Client: How does a small helical protein grip a surface where greasy side chains lie among positive charges and exposed backbone? The target is an RNA-binding protein from an Opitutae bacterium.

Target sequence: MQEHLIVDGNNAMHAIPTLARELEMDRNLARDSLLRLLEPLATGDHCVLTLVFDGRGSRSSLSKHANMKNYTVIHSSSSQGADGVIERMLLASKSPERIVVATNDGLIRNCAYECGASAMRIEDLVSQLDQTIERNANKVRNRSSGNKKQPPSFENKIPFPKNKQGQ

Starting binder, 84 residues: SEEEQRERLIEAFREVQGQEGPEDLDALEAFVRAFENGEEVDIEALMNNPVFRALIEAADNLLDPDITLVEKIERIFDALASLQ

Co-folded model of the target and the binder:
């Protein structure tokens, strides 16, 4: 059964340095950048991805990102907030062990653990993203069985966005 | 399999289709189109649609009952989009 990864979008935008700089200038730009940044996590068959943002309206909404099957965006109502949406998803789940919540907010992480789910910090989410990108690139080239253990993964400083813009 | 799940949801929709009025069917079709176009769908309005409620109940009986509400919504919309 697939893992369900729930990302606290506002927290992620503050925690990822390139997005935090964009957020200072244009919230919609930062949101769009985060949406695109996380796409590789939703293209595999390993997880369902839900990205949750604080909304400004009286009603919560959902939408599909980029015609991707497993990538849903929720904008909360202003009264519920993104943390309220995440809490309700955790409490309503009959199999919370399938859920991983990505956020640096300690209260939300504690809520996930109390419900029987897992949590990770945004820095760990970024590391997982980088590993996913590397894995996909290796599959195209190598067609190996794919059991790479211990790449030299102690290099945690991977710039975002990656590569070759502005040429 | 995903194909079996999709077909079971389509069968459930066909059964419900005969029981509900055209306005509720039209509203649900508009929600499906909006979602497929990447547009925002009001969650409360969706959950108040009686055709969609019937499909959520069918999903609980036909699919793995342990999937989340978001996953149920995604699978129902995927199945209905395949009919358009």
């Amino acid at each position: 059964m697939q893992e369900h990864l729930i990302v606290d979008g506002n927290n992620a935008m503050h925690a990822i340095p390139t997005l935090a700089r964009e957020l200072e200038m244009d919230r919609n730009l930062a949101r769009d950048s985060l949406l695109r940044l996380l796409e590789p996590l939703a293209t595999g068959d390993h997880c369902v991805l839900t990205l949750v943002f604080d909304g400004r309206g009286s009603r919560s909404s959902l939408s599909k990102h980029a015609n991707m099957k497993n990538y849903t965006v929720i904008h909360s109502s202003s009264s519920q907030g993104a943390d309220g949406v995440i809490e309700r998803m955790l409490l309503a789940s009959k199999s919370p062990e399938r859920i991983v919540v990505a956020t640096n907010d300690g209260l939300i992480r504690n809520c996930a653990y109390e419900c029987g789910a897992s949590a990770m910090r945004i820095e760990d989410l970024v590391s997982q993203l980088d590993q996913t990108i590397e894995r996909n690139a290796n599959k195209v080239r190598n067609r190996s069985s794919g059991n790479k253990k211990q790449p030299p993964s102690f290099e945690n400083k991977i710039p975002f966005p990656k590569n070759k813009q502005g040429q | 399999s995903e194909e079996e799940q999709r077909e079971r949801l389509i069968e459930a929709f066909r059964e419900v289709q005969g029981q509900e009025g055209p306005e509720d069917l039209d509203a649900l079709e508009a929600f499906v189109r909006a979602f497929e176009n990447g547009e925002e769908v009001d969650i409360e309005a969706l959950m108040n649609n009686p055709v969609f409620r019937a499909l959520i109940e069918a999903a609980d009986n036909l699919l793995d009952p342990d999937i989340t509400l978001v996953e149920k919504i995604e699978r129902i919309f995927d199945a209905l989009a395949s009919l358009q």

Consultant: It has to cover the nonpolar patches while giving partners to any polar groups it buries. Every structure and binding effect here is computed, not measured.

Client: Each trial changes the binder and is compared with the parent sequence, the best design so far. With L46→G, does the binder become less sticky?

Consultant: Yes, far less sticky, by prediction. L46, in helix 3, only grazes target L62, yet the variant has no reliable docked arrangement. Glycine may destabilize the helix and leave a cavity in the binder.

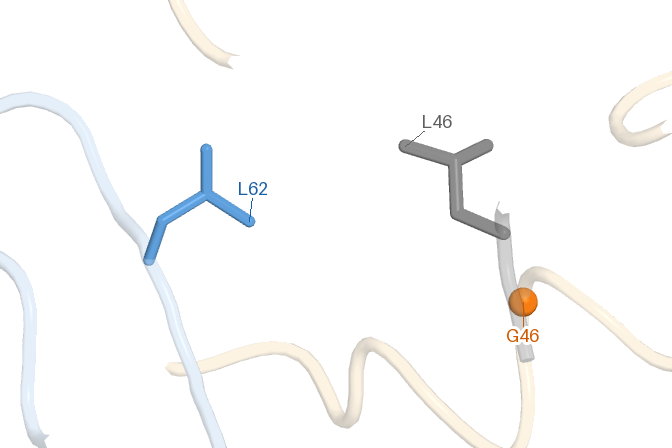
L46→G beside target L62, with the old side chain gray, the new one orange and target residues blue. Throughout, dashed lines are the polar contacts of just the one model drawn; the text goes by what most predictions agree on, which may be fewer bonds.

Client: Would you call V70→T a stronger or weaker binder?

Consultant: Much weaker, as modelled. V70, in helix 5, rests against target H4 and T72, and with threonine no dependable complex emerges. The two side chains are similar in size, so the hydroxyl probably suits this spot poorly.

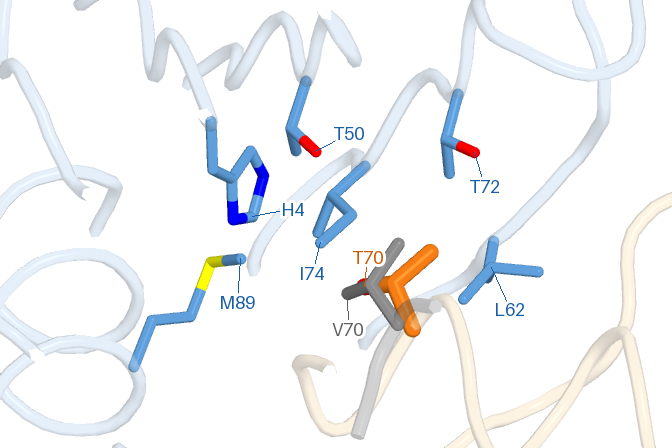
V70→T with target H4, T72 and M89.

Client: Can F35→L out-bind the parent sequence?

Consultant: No, it is predicted to fall short. Leucine at this helix 2 position still meets target L62, S63 and K64, but binder E36 loses its salt bridge to target K64, and binder V41 its packing on target L62. A smaller side chain may support these neighbors less well.

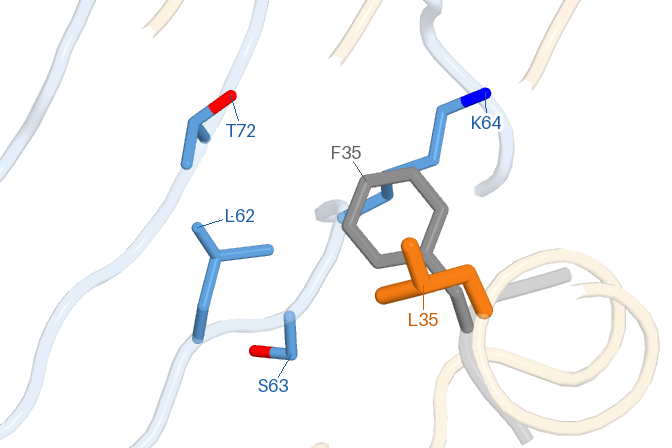
F35→L with target L62, S63, K64 and T72.

Client: Judge D64→P: does binding drop?

Consultant: No, predicted binding climbs, and this becomes the parent sequence. Neither residue at this loop position keeps a steady target contact. Nearby, binder D66 leaves target S95 and settles against target R98, while V41 loses its packing on target L62. Proline may stiffen the loop in a useful shape.

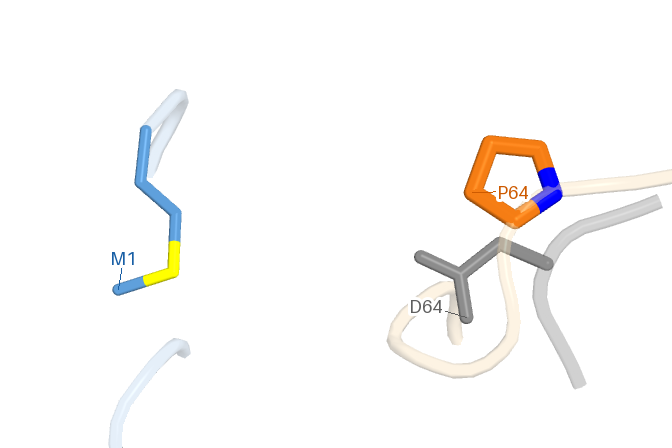
D64→P with target M1.

Client: Does D78→L tend to improve or spoil binding?

Consultant: It spoils predicted binding badly. D78, in helix 5, has no lasting target contact, yet the variant cannot be placed with confidence. The contacts don't explain this, though losing a negative charge near a basic surface could matter.

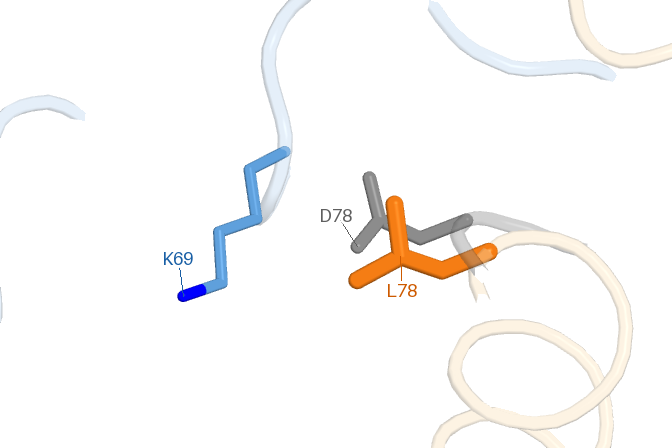
D78→L with target K69.

Client: Does E44→Q weaken or strengthen binding?

Consultant: It weakens it sharply in the prediction. E44, in helix 3, just brushes target R59, and glutamine holds no steady contact. Binder E40 gains a hydrogen bond to target H75, while binder T68 slips off target I99. Lost attraction to the arginine is plausible, but the contact seems slight for such an effect.

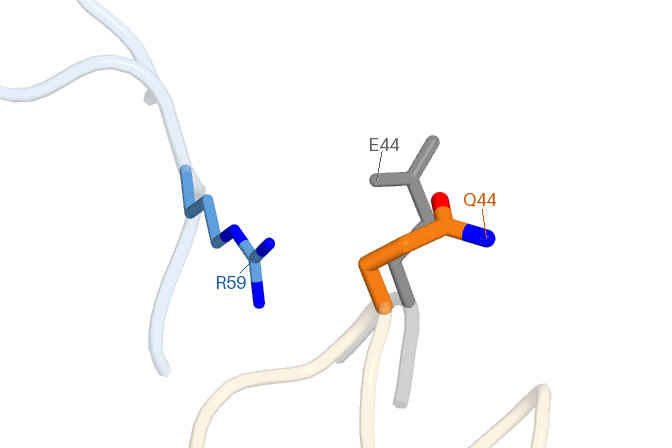
E44→Q with target R59.

Client: With T68→I, does the binder become less sticky?

Consultant: Yes, it is expected to be far less sticky. This loop threonine hydrogen-bonds to target H4 and lies against target H4 and I99. Isoleucine keeps only the packing on the histidine, and binder E71 comes away from target V48. The hydroxyl probably helps position the loop.

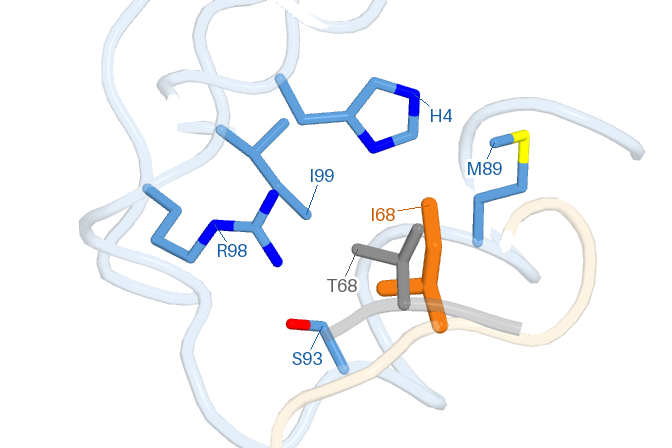
T68→I with target H4, R98 and I99.

Client: Is V70→A a stronger or weaker binder?

Consultant: A much weaker one, computationally. In this parent sequence V70 nestles against target H4, T72 and M89, and alanine yields no trustworthy complex. Taken with the threonine result, this suggests the spot needs both bulk and nonpolar character.

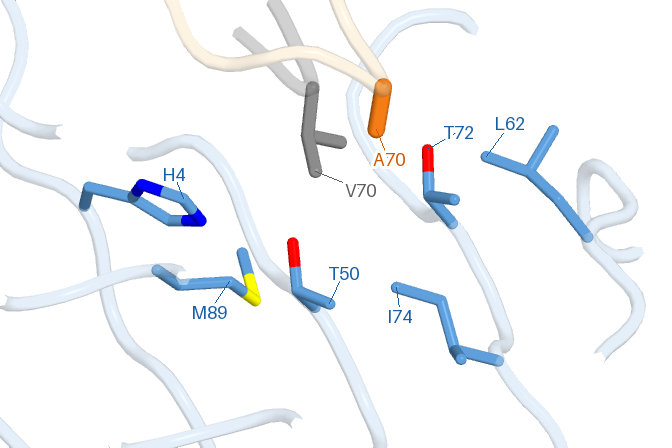
V70→A with target H4, T72 and M89.

Client: Can F35→W out-bind the parent sequence?

Consultant: Yes, the prediction says it can, so W35 joins P64 in the parent sequence. Tryptophan keeps the contacts with target L62, S63 and K64 and also reaches target T72, while binder V41 regains its packing on target L62. The order of leucine, phenylalanine and tryptophan suggests that a broader ring covers this strand better.

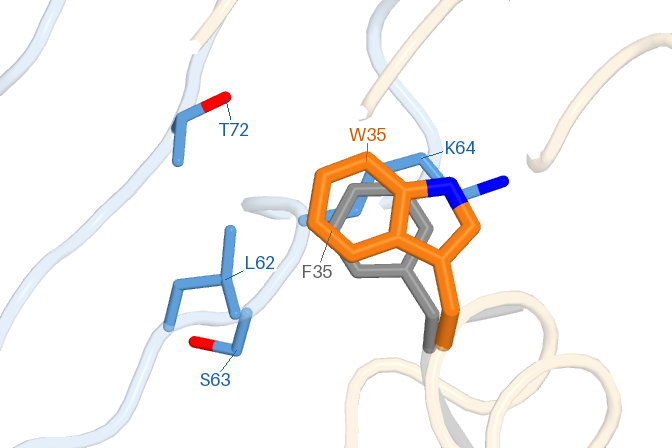
F35→W with target L62, S63, K64 and T72.

Client: Judge V41→W: does binding drop?

Consultant: Yes, modelled binding drops steeply, with no convincing arrangement left. V41, in a loop, lies against target L62 and forms a backbone-to-backbone hydrogen bond with it. Such pairing needs a close approach, which tryptophan probably obstructs.

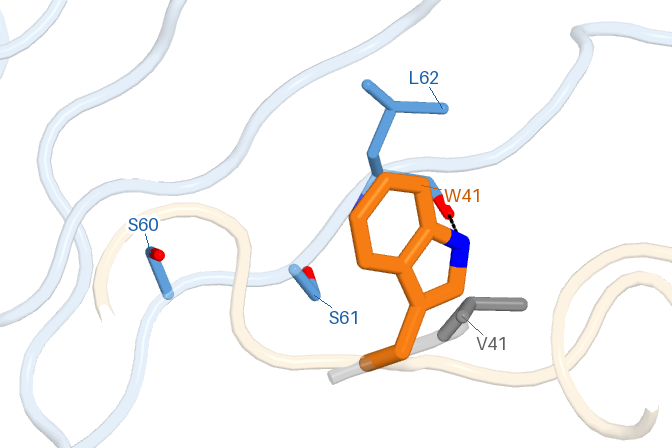
V41→W with target S60, S61 and L62.

Client: Does E36→K improve or spoil binding?

Consultant: It seems to do neither in the prediction, so the parent sequence stands. This helix 2 position loses its salt bridge to target K64 and only skims target N67, and W35 loses target T72. However, binder D78 now pairs with target K64 and binder E44 with target R59, which may compensate.

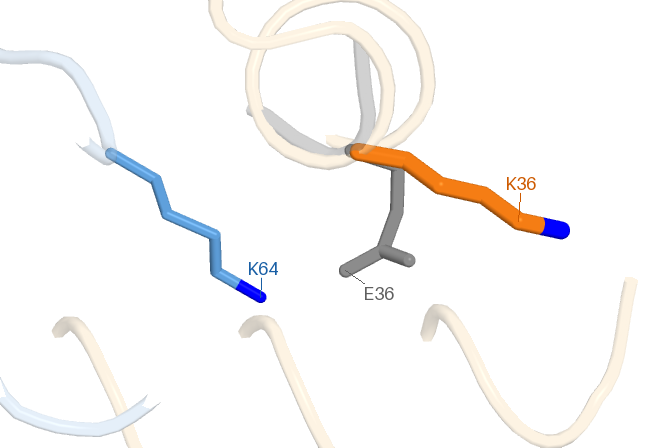
E36→K with target K64.

Client: Does D42→E weaken or strengthen binding?

Consultant: Neither; computed binding is steady, and D42 stays. Both acids at this loop position lie against target R59 and form a salt bridge with it. The flexible arginine presumably accommodates either length.

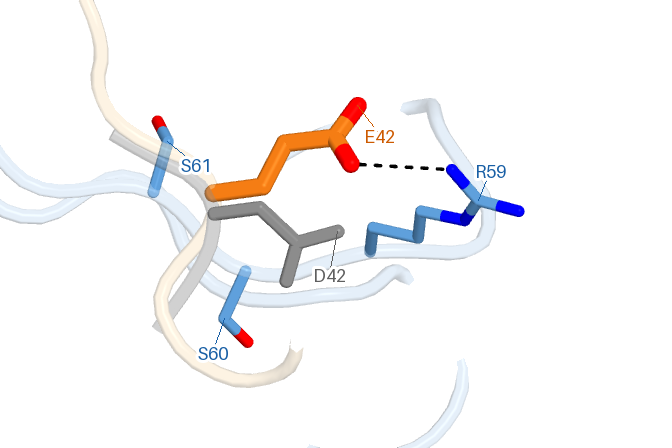
D42→E with target R59, S60 and S61.

Client: With E36→D, does the binder become less sticky?

Consultant: No, it is predicted to be about as sticky, and E36 stays. The shorter acid still reaches target K64. W35 again loses target T72 at no evident cost, so that contact alone is unlikely to explain tryptophan's advantage.

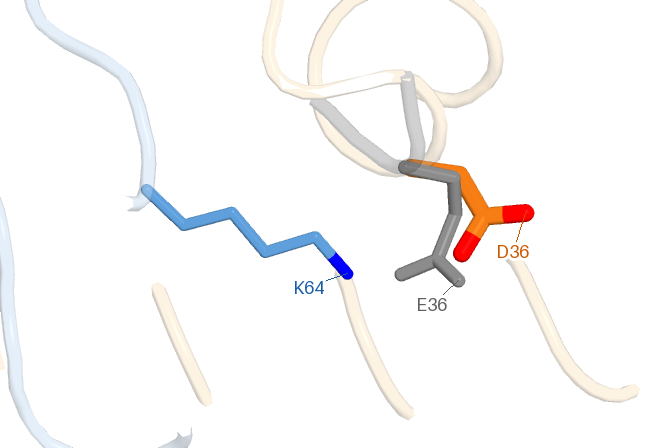
E36→D with target K64.

Client: Would E40→Q be a stronger or weaker binder?

Consultant: Neither; it is modelled as comparable and is not carried forward. This loop residue stays against target S61 but moves its hydrogen bond from that serine to target H75, and binder E44 gains a salt bridge to target R59. A neutral polar group apparently serves as well as the acid.

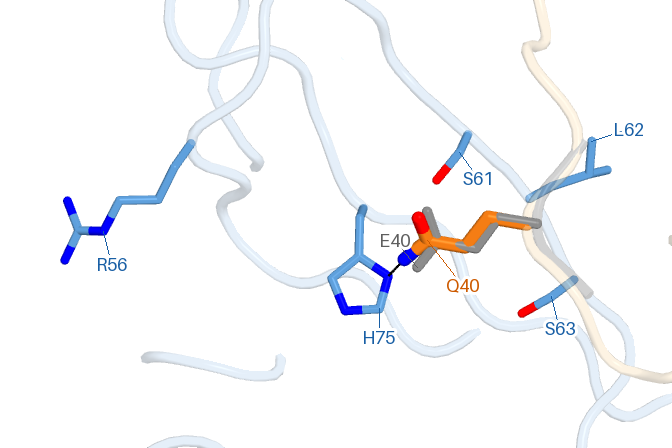
E40→Q with target S61 and H75.

Client: Can I43→L out-bind the parent sequence?

Consultant: No, it ties in the prediction, so I43 remains. Leucine in helix 3 keeps the packing and backbone hydrogen bond with target S60 but gives up target S61 and L62, and V41 also stops packing on target L62. The backbone pairing may matter more than the exact side-chain fit.

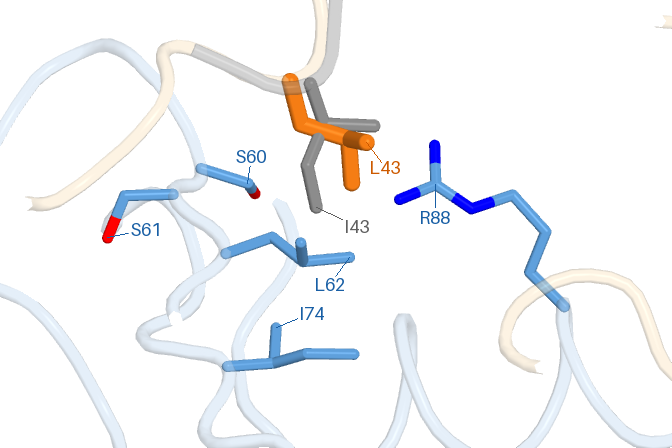
I43→L with target S60, S61 and L62.

Client: Judge E74→M: does binding drop?

Consultant: No, expected binding holds steady, and E74 stays. The helix 5 glutamate hydrogen-bonds to the backbone of target N70. Methionine instead lies against target V48, N70 and T72, while V41 loses its packing on target L62. The gains and losses seem to cancel.

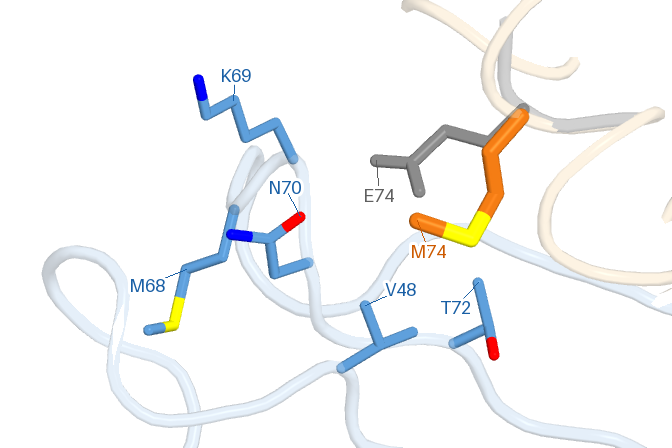
E74→M with target V48, N70 and T72.

Client: Does E39→D improve or spoil binding?

Consultant: Neither, as computed, and E39 stays. Both acids in this loop make only glancing contact with target L62 and S63, which may be why length matters little. Binder E40 gains a hydrogen bond to target H75 without evident benefit.

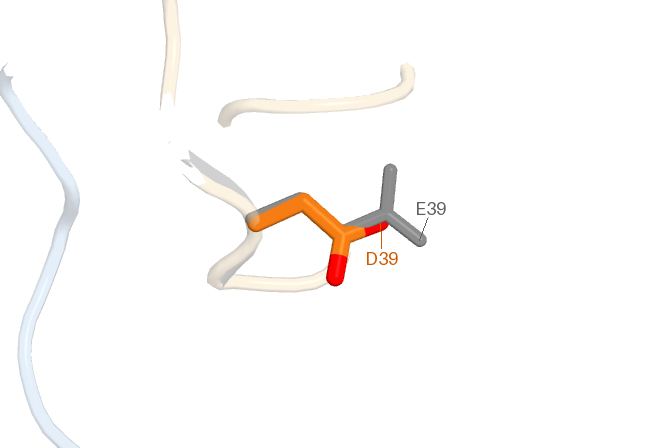
E39→D, with no target residue close enough to be drawn.

Client: Which design comes out best overall?

Consultant: The one carrying D64→P and F35→W. It is predicted to bind far better than the start, with a confidently modelled interface.

Final sequence: SEEEQRERLIEAFREVQGQEGPEDLDALEAFVRAWENGEEVDIEALMNNPVFRALIEAADNLLPPDITLVEKIERIFDALASLQ

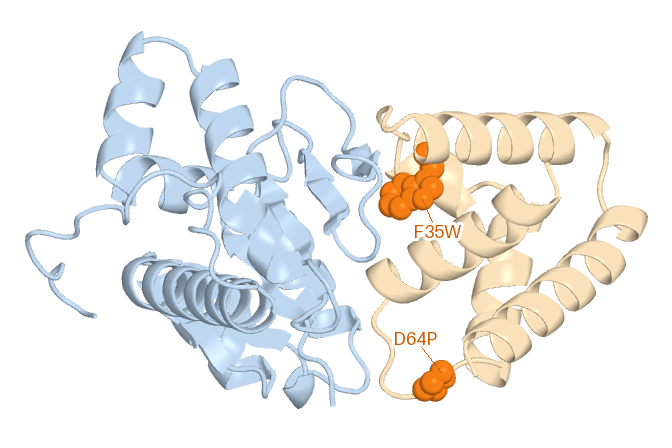
The final complex, with the target pale blue, the binder pale orange and the side chains changed from the start as orange spheres.

Client: What does this target want from a binder?

Consultant: The predictions favor a large aromatic at binder position 35, lying over target L62 to K64. Beside it, they favor a compact V41 and either isoleucine or leucine at 43, pairing backbones with target L62 and S60. Around target H4, they favor the hydroxyl of T68 and the nonpolar bulk of V70, with proline at 64 in the preceding loop.

Acids face the target's basic residues: binder D42 meets target R59, E71 meets target R98, and E2 meets target K69, though the last two are untested. Positions 36, 39, 40, 42 and 74 tolerate the substitutions tried.

The predictions disfavor leucine at 35, tryptophan at 41, isoleucine at 68, and a smaller or more polar residue at 70. They also warn against treating L46, E44 and D78 as free positions: each has little direct contact with the target, yet the substitution tried at each carries a large predicted cost.